Researcher: A phenylalanine stands out in the hydrophobic C-terminal stretch of our target, the mRNA interferase endoA from Clostridia. The binder is a nanobody.

The target sequence is: MSTGIQSGDVVLISLPPHEPKGHEQEGLRPAIIIAIPNGHVRYPVAIVVPVTSQTGNWTNQNPKLYIQIPQGTRGLPKLSVALIDQVRAIDVMRVTIFTIYS

The starting binder is: QVQLVESGGGLVQAGGSLRLSCAASGFTYSIDRMAWYRQAPGKQRELVAAIFGDGITYYADFVKGRFTISRGNAKNTVYLQMNSLSVEDTAVYYCATLWYDPGTGYRNYWGQGTQVTVSS

Modeller: Computation, not measurement, supplies both the structures and the verdict on whether an edit strengthens, weakens or maintains binding.

Researcher: Does the binder's Y58F/N108M variant gain or lose affinity?

Modeller: It is predicted to lose a great deal. In the parent sequence, Y58 rests against target L12 and L28, while N108 pairs its backbone with target T3 and contacts target I97 and F98. The variant has no reliable pose, so its contacts cannot explain the loss.

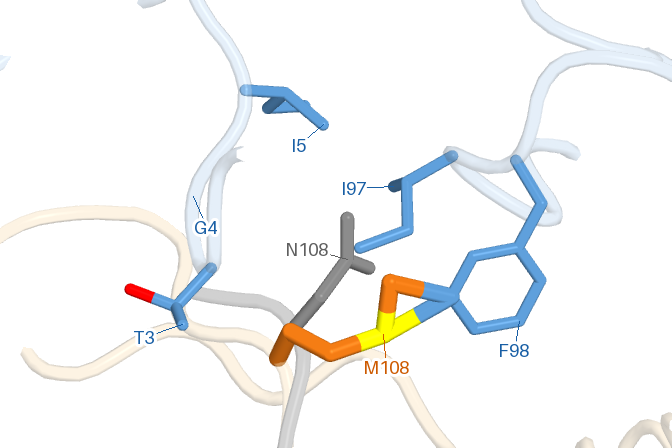
N108M is shown with the old side chain gray, the new one orange, and target T3, I97 and F98 blue. Only one of the repeated predictions is pictured each time, with dashes for its possible hydrogen bonds; only those that persist from model to model count as bonds in the text.

Researcher: What would you anticipate from Y106S/R107L?

Modeller: A large predicted decline. In CDR3, Y106 lies against target I36, P37 and V92, and R107 hydrogen bonds to target S2. The new contacts are uncertain, but serine probably leaves that hydrophobic patch uncovered, and leucine's side chain cannot hydrogen bond.

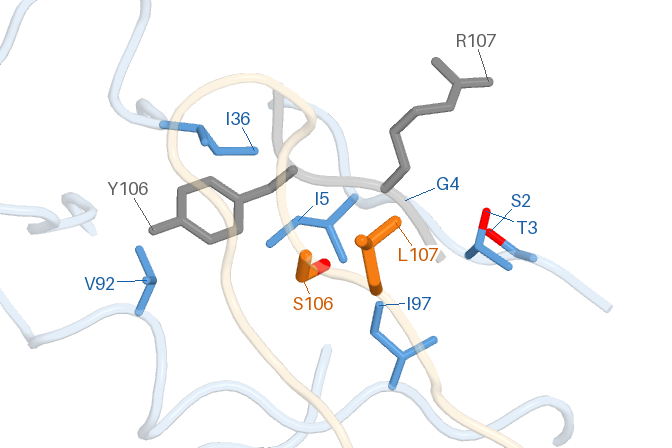
Y106S/R107L is shown with target S2, I5, I36 and V92.

Researcher: Would R107V/N108Y make it a poorer binder?

Modeller: Yes, it is modelled as poorer. Both original residues hold the target's N-terminal segment, around S2 and T3. The variant cannot be placed with confidence; losing arginine's hydrogen bonds may matter, but the edits are not separated.

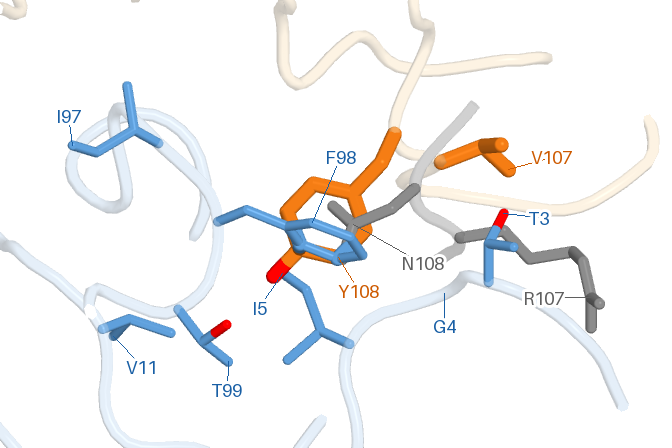
R107V/N108Y is shown with target T3, I5, I97 and F98.

Researcher: Does F52P/Y106N raise or lower affinity?

Modeller: It lowers predicted affinity. F52, in CDR2, covers the target's strand residues L12, I13, S14 and L28, while Y106 covers the patch around target I36. No dependable pose emerges, though removing both rings plausibly costs hydrophobic burial.

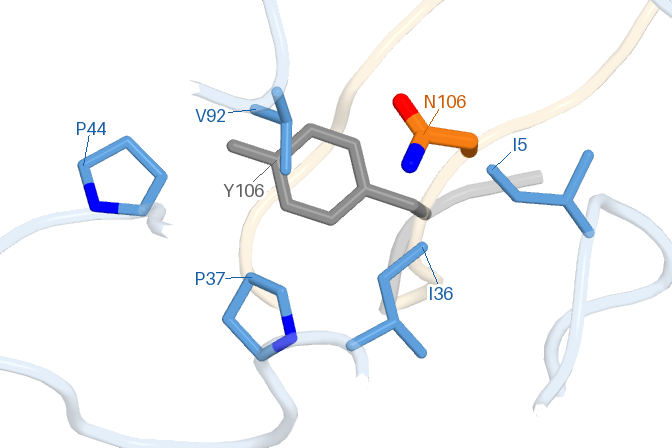
Y106N is shown with target I5, I36, P37 and V92.

Researcher: What should happen with F52D/N108F?

Modeller: Binding is expected to decline. Aspartate puts a charge where F52 meets the target's leucines, and phenylalanine replaces a small polar residue beside target I97 and F98. Burying that charge could be costly, but the new arrangement is unresolved.

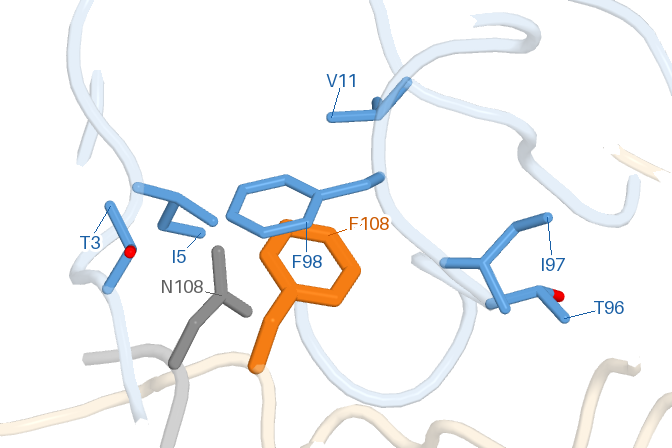
N108F is shown with target T3, I97 and F98.

Researcher: Suppose A50Q/T57V were present. Would binding suffer?

Modeller: Yes, in the prediction. These CDR2 residues only graze the target, A50 at T96 and T57 at L28. Such light contacts, with no trustworthy pose for the variant, leave the loss unexplained.

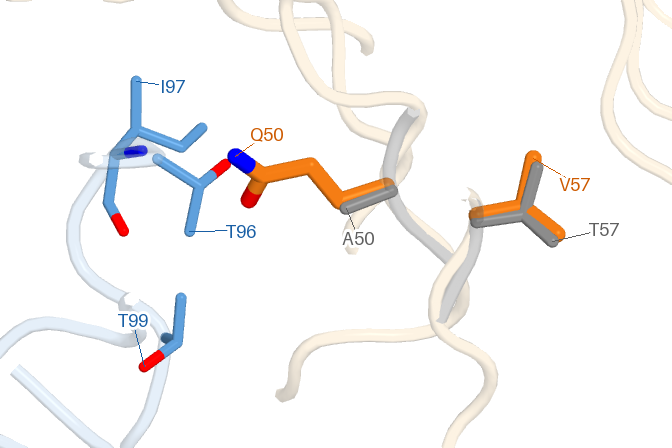
A50Q/T57V is laid onto the parent's pose, beside target T96, I97 and T99.

Researcher: Does R33L/T104L gain or lose affinity?

Modeller: Computed affinity falls sharply. R33, in CDR1, hydrogen bonds to the backbone of target V92 and V95, whereas T104 only brushes target N38. Leucine cannot make arginine's bonds, which may contribute, although the variant's placement is uncertain.

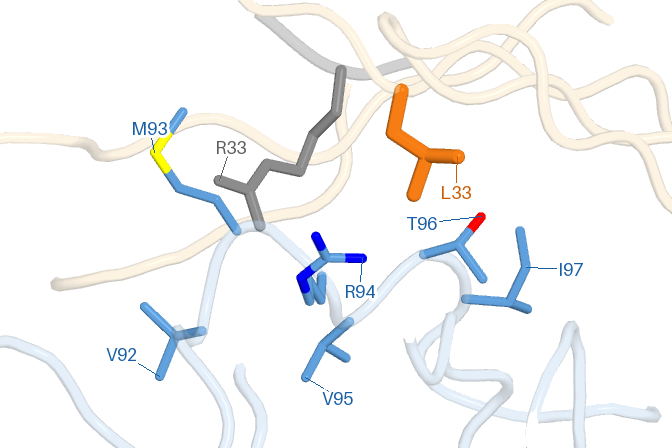
R33L is shown with target V92, M93 and V95.

Researcher: What do you expect of Y100L/Y109S?

Modeller: A steep predicted decline. In CDR3, Y100 skims target G39 and Y109 leans on target S2. These modest contacts hardly account for it, and the variant gives no clear pose to compare.

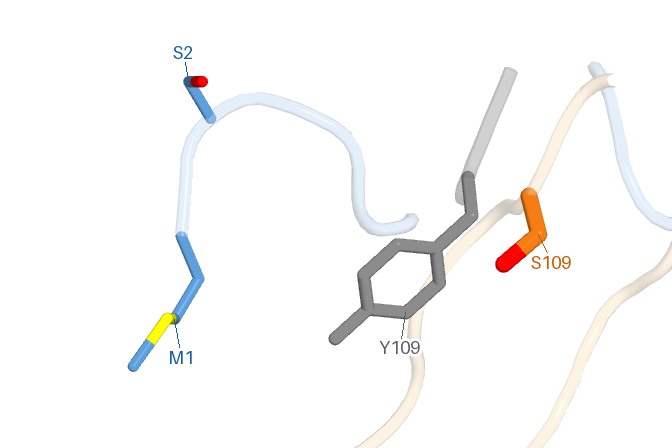
Y109S is shown with target M1 and S2.

Researcher: Would R33W/F52L weaken the binder?

Modeller: Yes, it is modelled as much weaker. Tryptophan is unlikely to reproduce R33's bonds to the target backbone, and leucine offers less surface than F52 to the target's strands. Either could matter; the new contacts are not established.

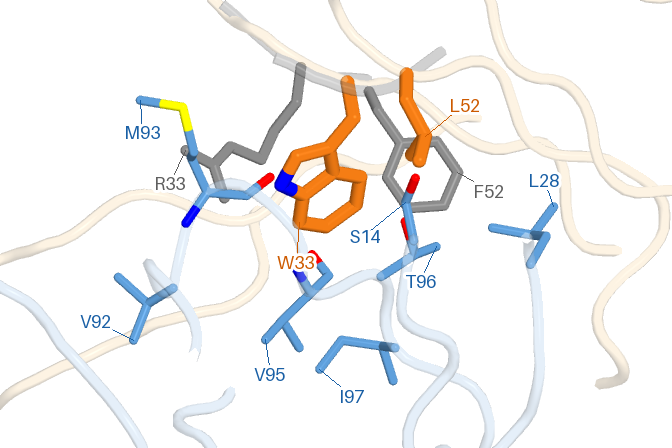
R33W/F52L is shown with target S14, L28, V92 and V95.

Researcher: Which way does I56S/Y109N move affinity?

Modeller: Far downward, by prediction. I56 lightly touches target S14, and Y109 sits against target S2. With the smaller polar residues, no convincing pose appears. Both variants replacing Y109 fare badly, suggesting its ring matters, but each carries another edit.

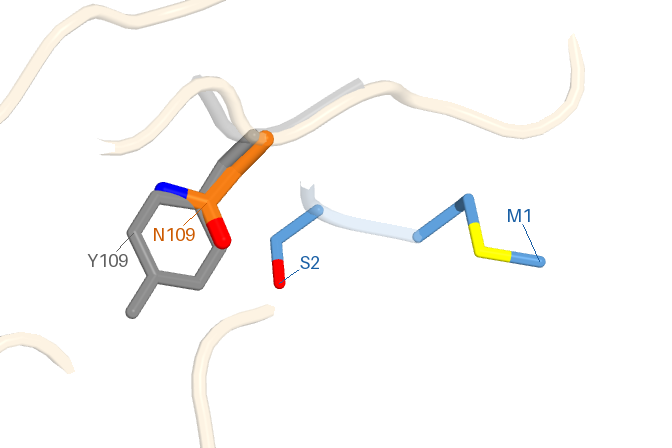
Y109N is laid onto the parent's pose, beside target M1 and S2.

Researcher: What outcome would you anticipate for T57I/N108Y?

Modeller: A large predicted improvement, and this becomes the parent sequence. Y108 keeps the backbone pairing with target T3 and the contact with I97, now lies against target I5 and D9 rather than F98, and hydrogen bonds to D9. I57, like threonine, only grazes target L28. Elsewhere, binder Y37 and G53 gain hydrogen bonds to the target backbone and Y106 settles against target I5, while binder A35 and R107 lose some packing.

Tyrosine seems suited to this mixed hydrophobic and polar surface. Yet N108Y loses when paired with R107V, so the accompanying edit matters and tyrosine cannot take sole credit.

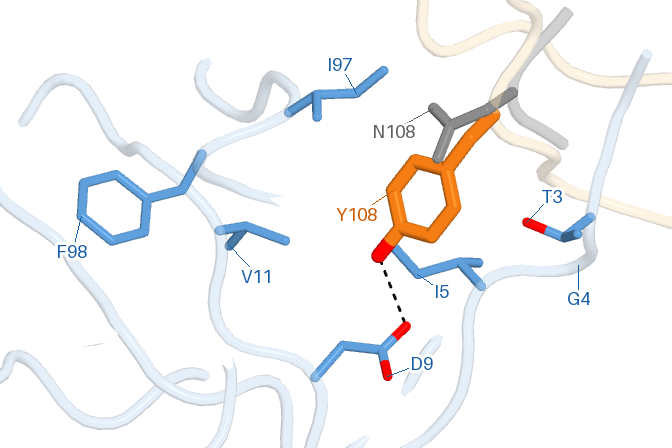
N108Y is shown with target T3, I5, D9 and I97.

Researcher: Suppose R33K/L98P were added. Would it be a poorer binder?

Modeller: No, it is predicted to be better, and both edits join the parent sequence. K33 gives up arginine's bonds to target V92 and V95 but still touches T96. Binder residue 98 moves from target I5 and V95 to F98. The pose shifts: binder A35 also meets target F98, and binder Y37 exchanges its contacts with target I97 for hydrogen bonds to T99.

Proline may constrain the base of CDR3 in a way that favors this fit. Arginine's bonds appear dispensable in this setting, although neither edit is assessed alone.

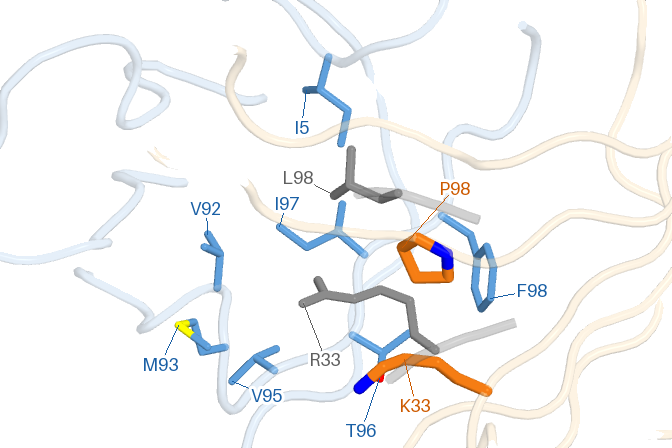
R33K/L98P is shown with target V92, V95, T96 and F98.

Researcher: Does G53T/P98Y gain or lose affinity against that parent sequence?

Modeller: It is predicted to lose heavily. G53 hydrogen bonds through its backbone to target T96, and P98 fits against target F98. Larger residues might crowd these spots or reshape the loops, but there is no reliable pose to confirm that.

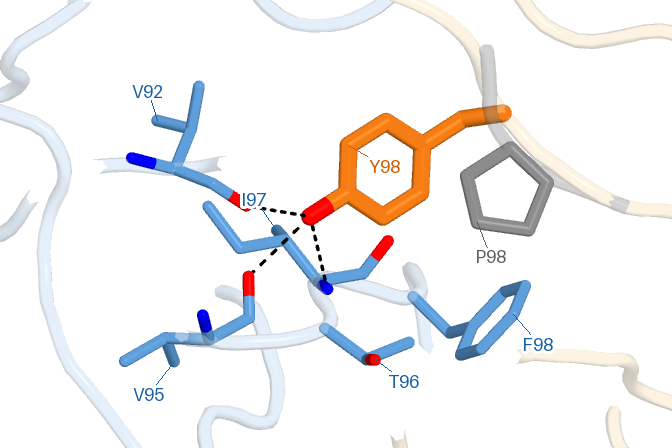
P98Y is shown with target T96, I97 and F98.

Researcher: What would F52D/Y108F do to binding?

Modeller: Modelled binding declines. D52 still touches target T96 and F98 but loses L12, I13 and L28. F108 keeps tyrosine's packing but lacks the bonds Y108 now makes to the backbone of target I97 and T99. Hydrogen bonds to target S2 and T3 return, while binder G53, D54 and Y106 lose others. Both the lost strand coverage and the missing hydroxyl plausibly contribute.

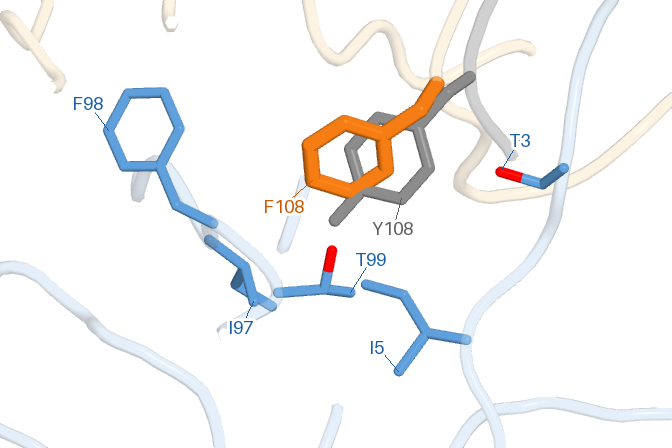
Y108F is shown with target I5, I97, F98 and T99.

Researcher: Would the binder be worse with D54S/Y106R?

Modeller: Yes, far worse in the prediction. D54 hydrogen bonds to target S14, and Y106 nestles among target I5, I36, V92 and I97. Neither replacement keeps a stable contact, and the pose moves. Charged arginine probably suits that hydrophobic patch poorly, though the lost S14 bond may also count.

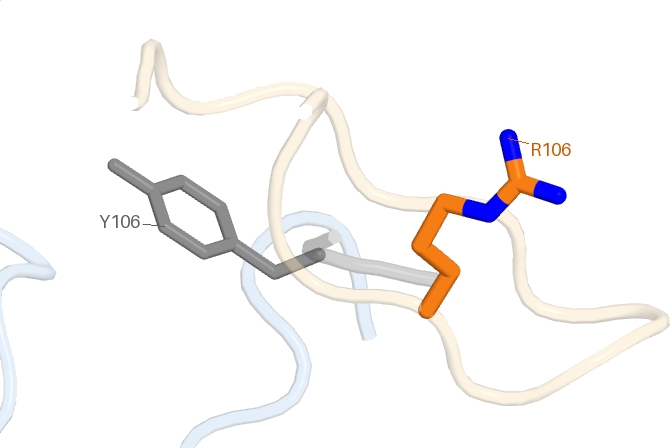
Y106R is shown with the old binder laid onto the new pose, with no target residue near enough to draw.

Researcher: Does affinity rise or fall with I56Y/R107Q?

Modeller: It is computed to fall a long way. I56 now lies against target L28, while R107 only brushes target T3 and G4. Tyrosine might be too bulky there, but with the variant's position unresolved, the cause is unclear.

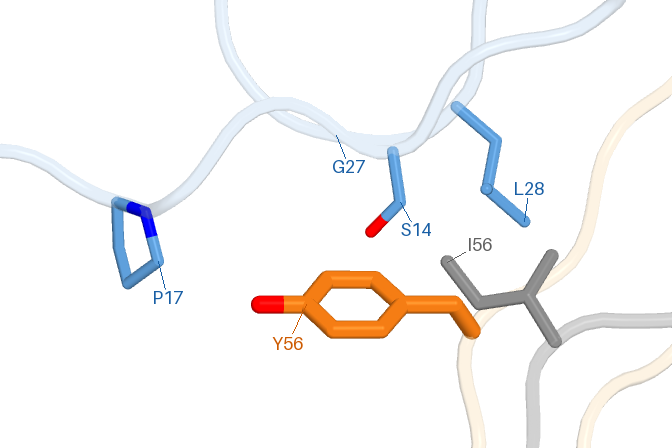
I56Y is shown with target S14, P17 and L28.

Researcher: What would you expect from I51V/Y58F?

Modeller: A large predicted decline. V51 loses isoleucine's faint touch on target F98, F58 keeps tyrosine's contacts with target L12 and L28, and binder R107 gains contact with target S2. These small differences do not explain the result.

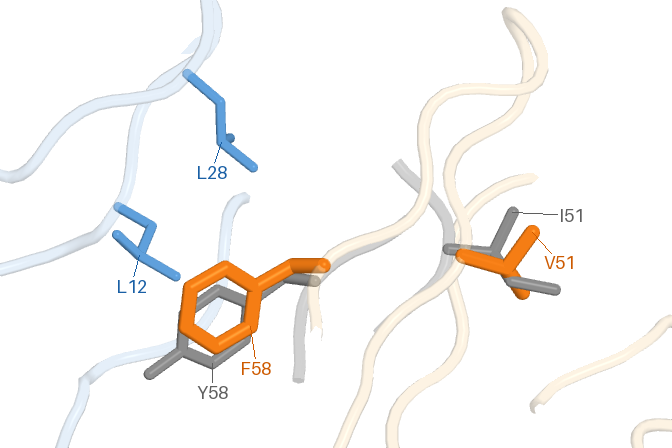
I51V/Y58F is shown with target L12 and L28.

Researcher: Which design is best overall?

Modeller: The one carrying R33K/T57I/L98P/N108Y. It is predicted to bind far better than the start, with moderate confidence in its interface.

Its sequence is: QVQLVESGGGLVQAGGSLRLSCAASGFTYSIDKMAWYRQAPGKQRELVAAIFGDGIIYYADFVKGRFTISRGNAKNTVYLQMNSLSVEDTAVYYCATPWYDPGTGYRYYWGQGTQVTVSS

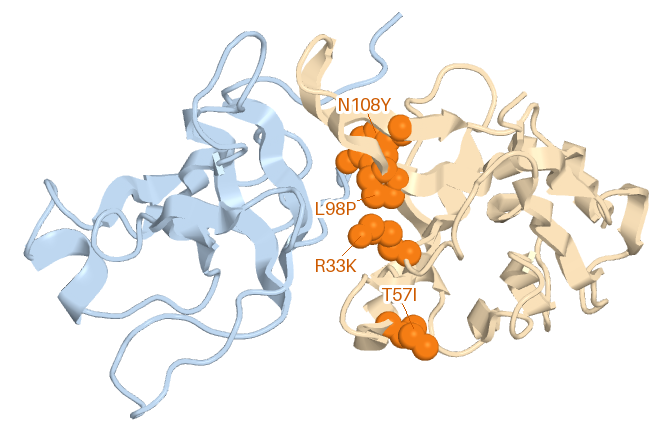
The final complex has the target pale blue, the binder pale orange, and side chains differing from the start as orange spheres.

Researcher: What does this target want from a binder?

Modeller: The predictions favor surrounding target F98 with compact binder residues, A35, A50 and P98, and the rings of F52 and Y108. They favor tyrosines at binder positions 100, 106 and 108, which cover hydrophobic surface while hydrogen bonding to the target backbone. In CDR2, F52, I56 and Y58 cover the strand surface around target L28, with D54 bonding to target S14. Binder K33 and G53 meet target T96, and framework residues, including Y37, R45 and L47, hold the target's tail from T99 to S102.

The predictions disfavor variants that put small or charged residues at binder position 106, remove the ring at 52 or 109, add bulk at 53 and 98 together, or drop the hydroxyl at 58 or 108. Because the edits come in pairs, each preference is an inference, and the best support is for T57I/N108Y combined with R33K/L98P.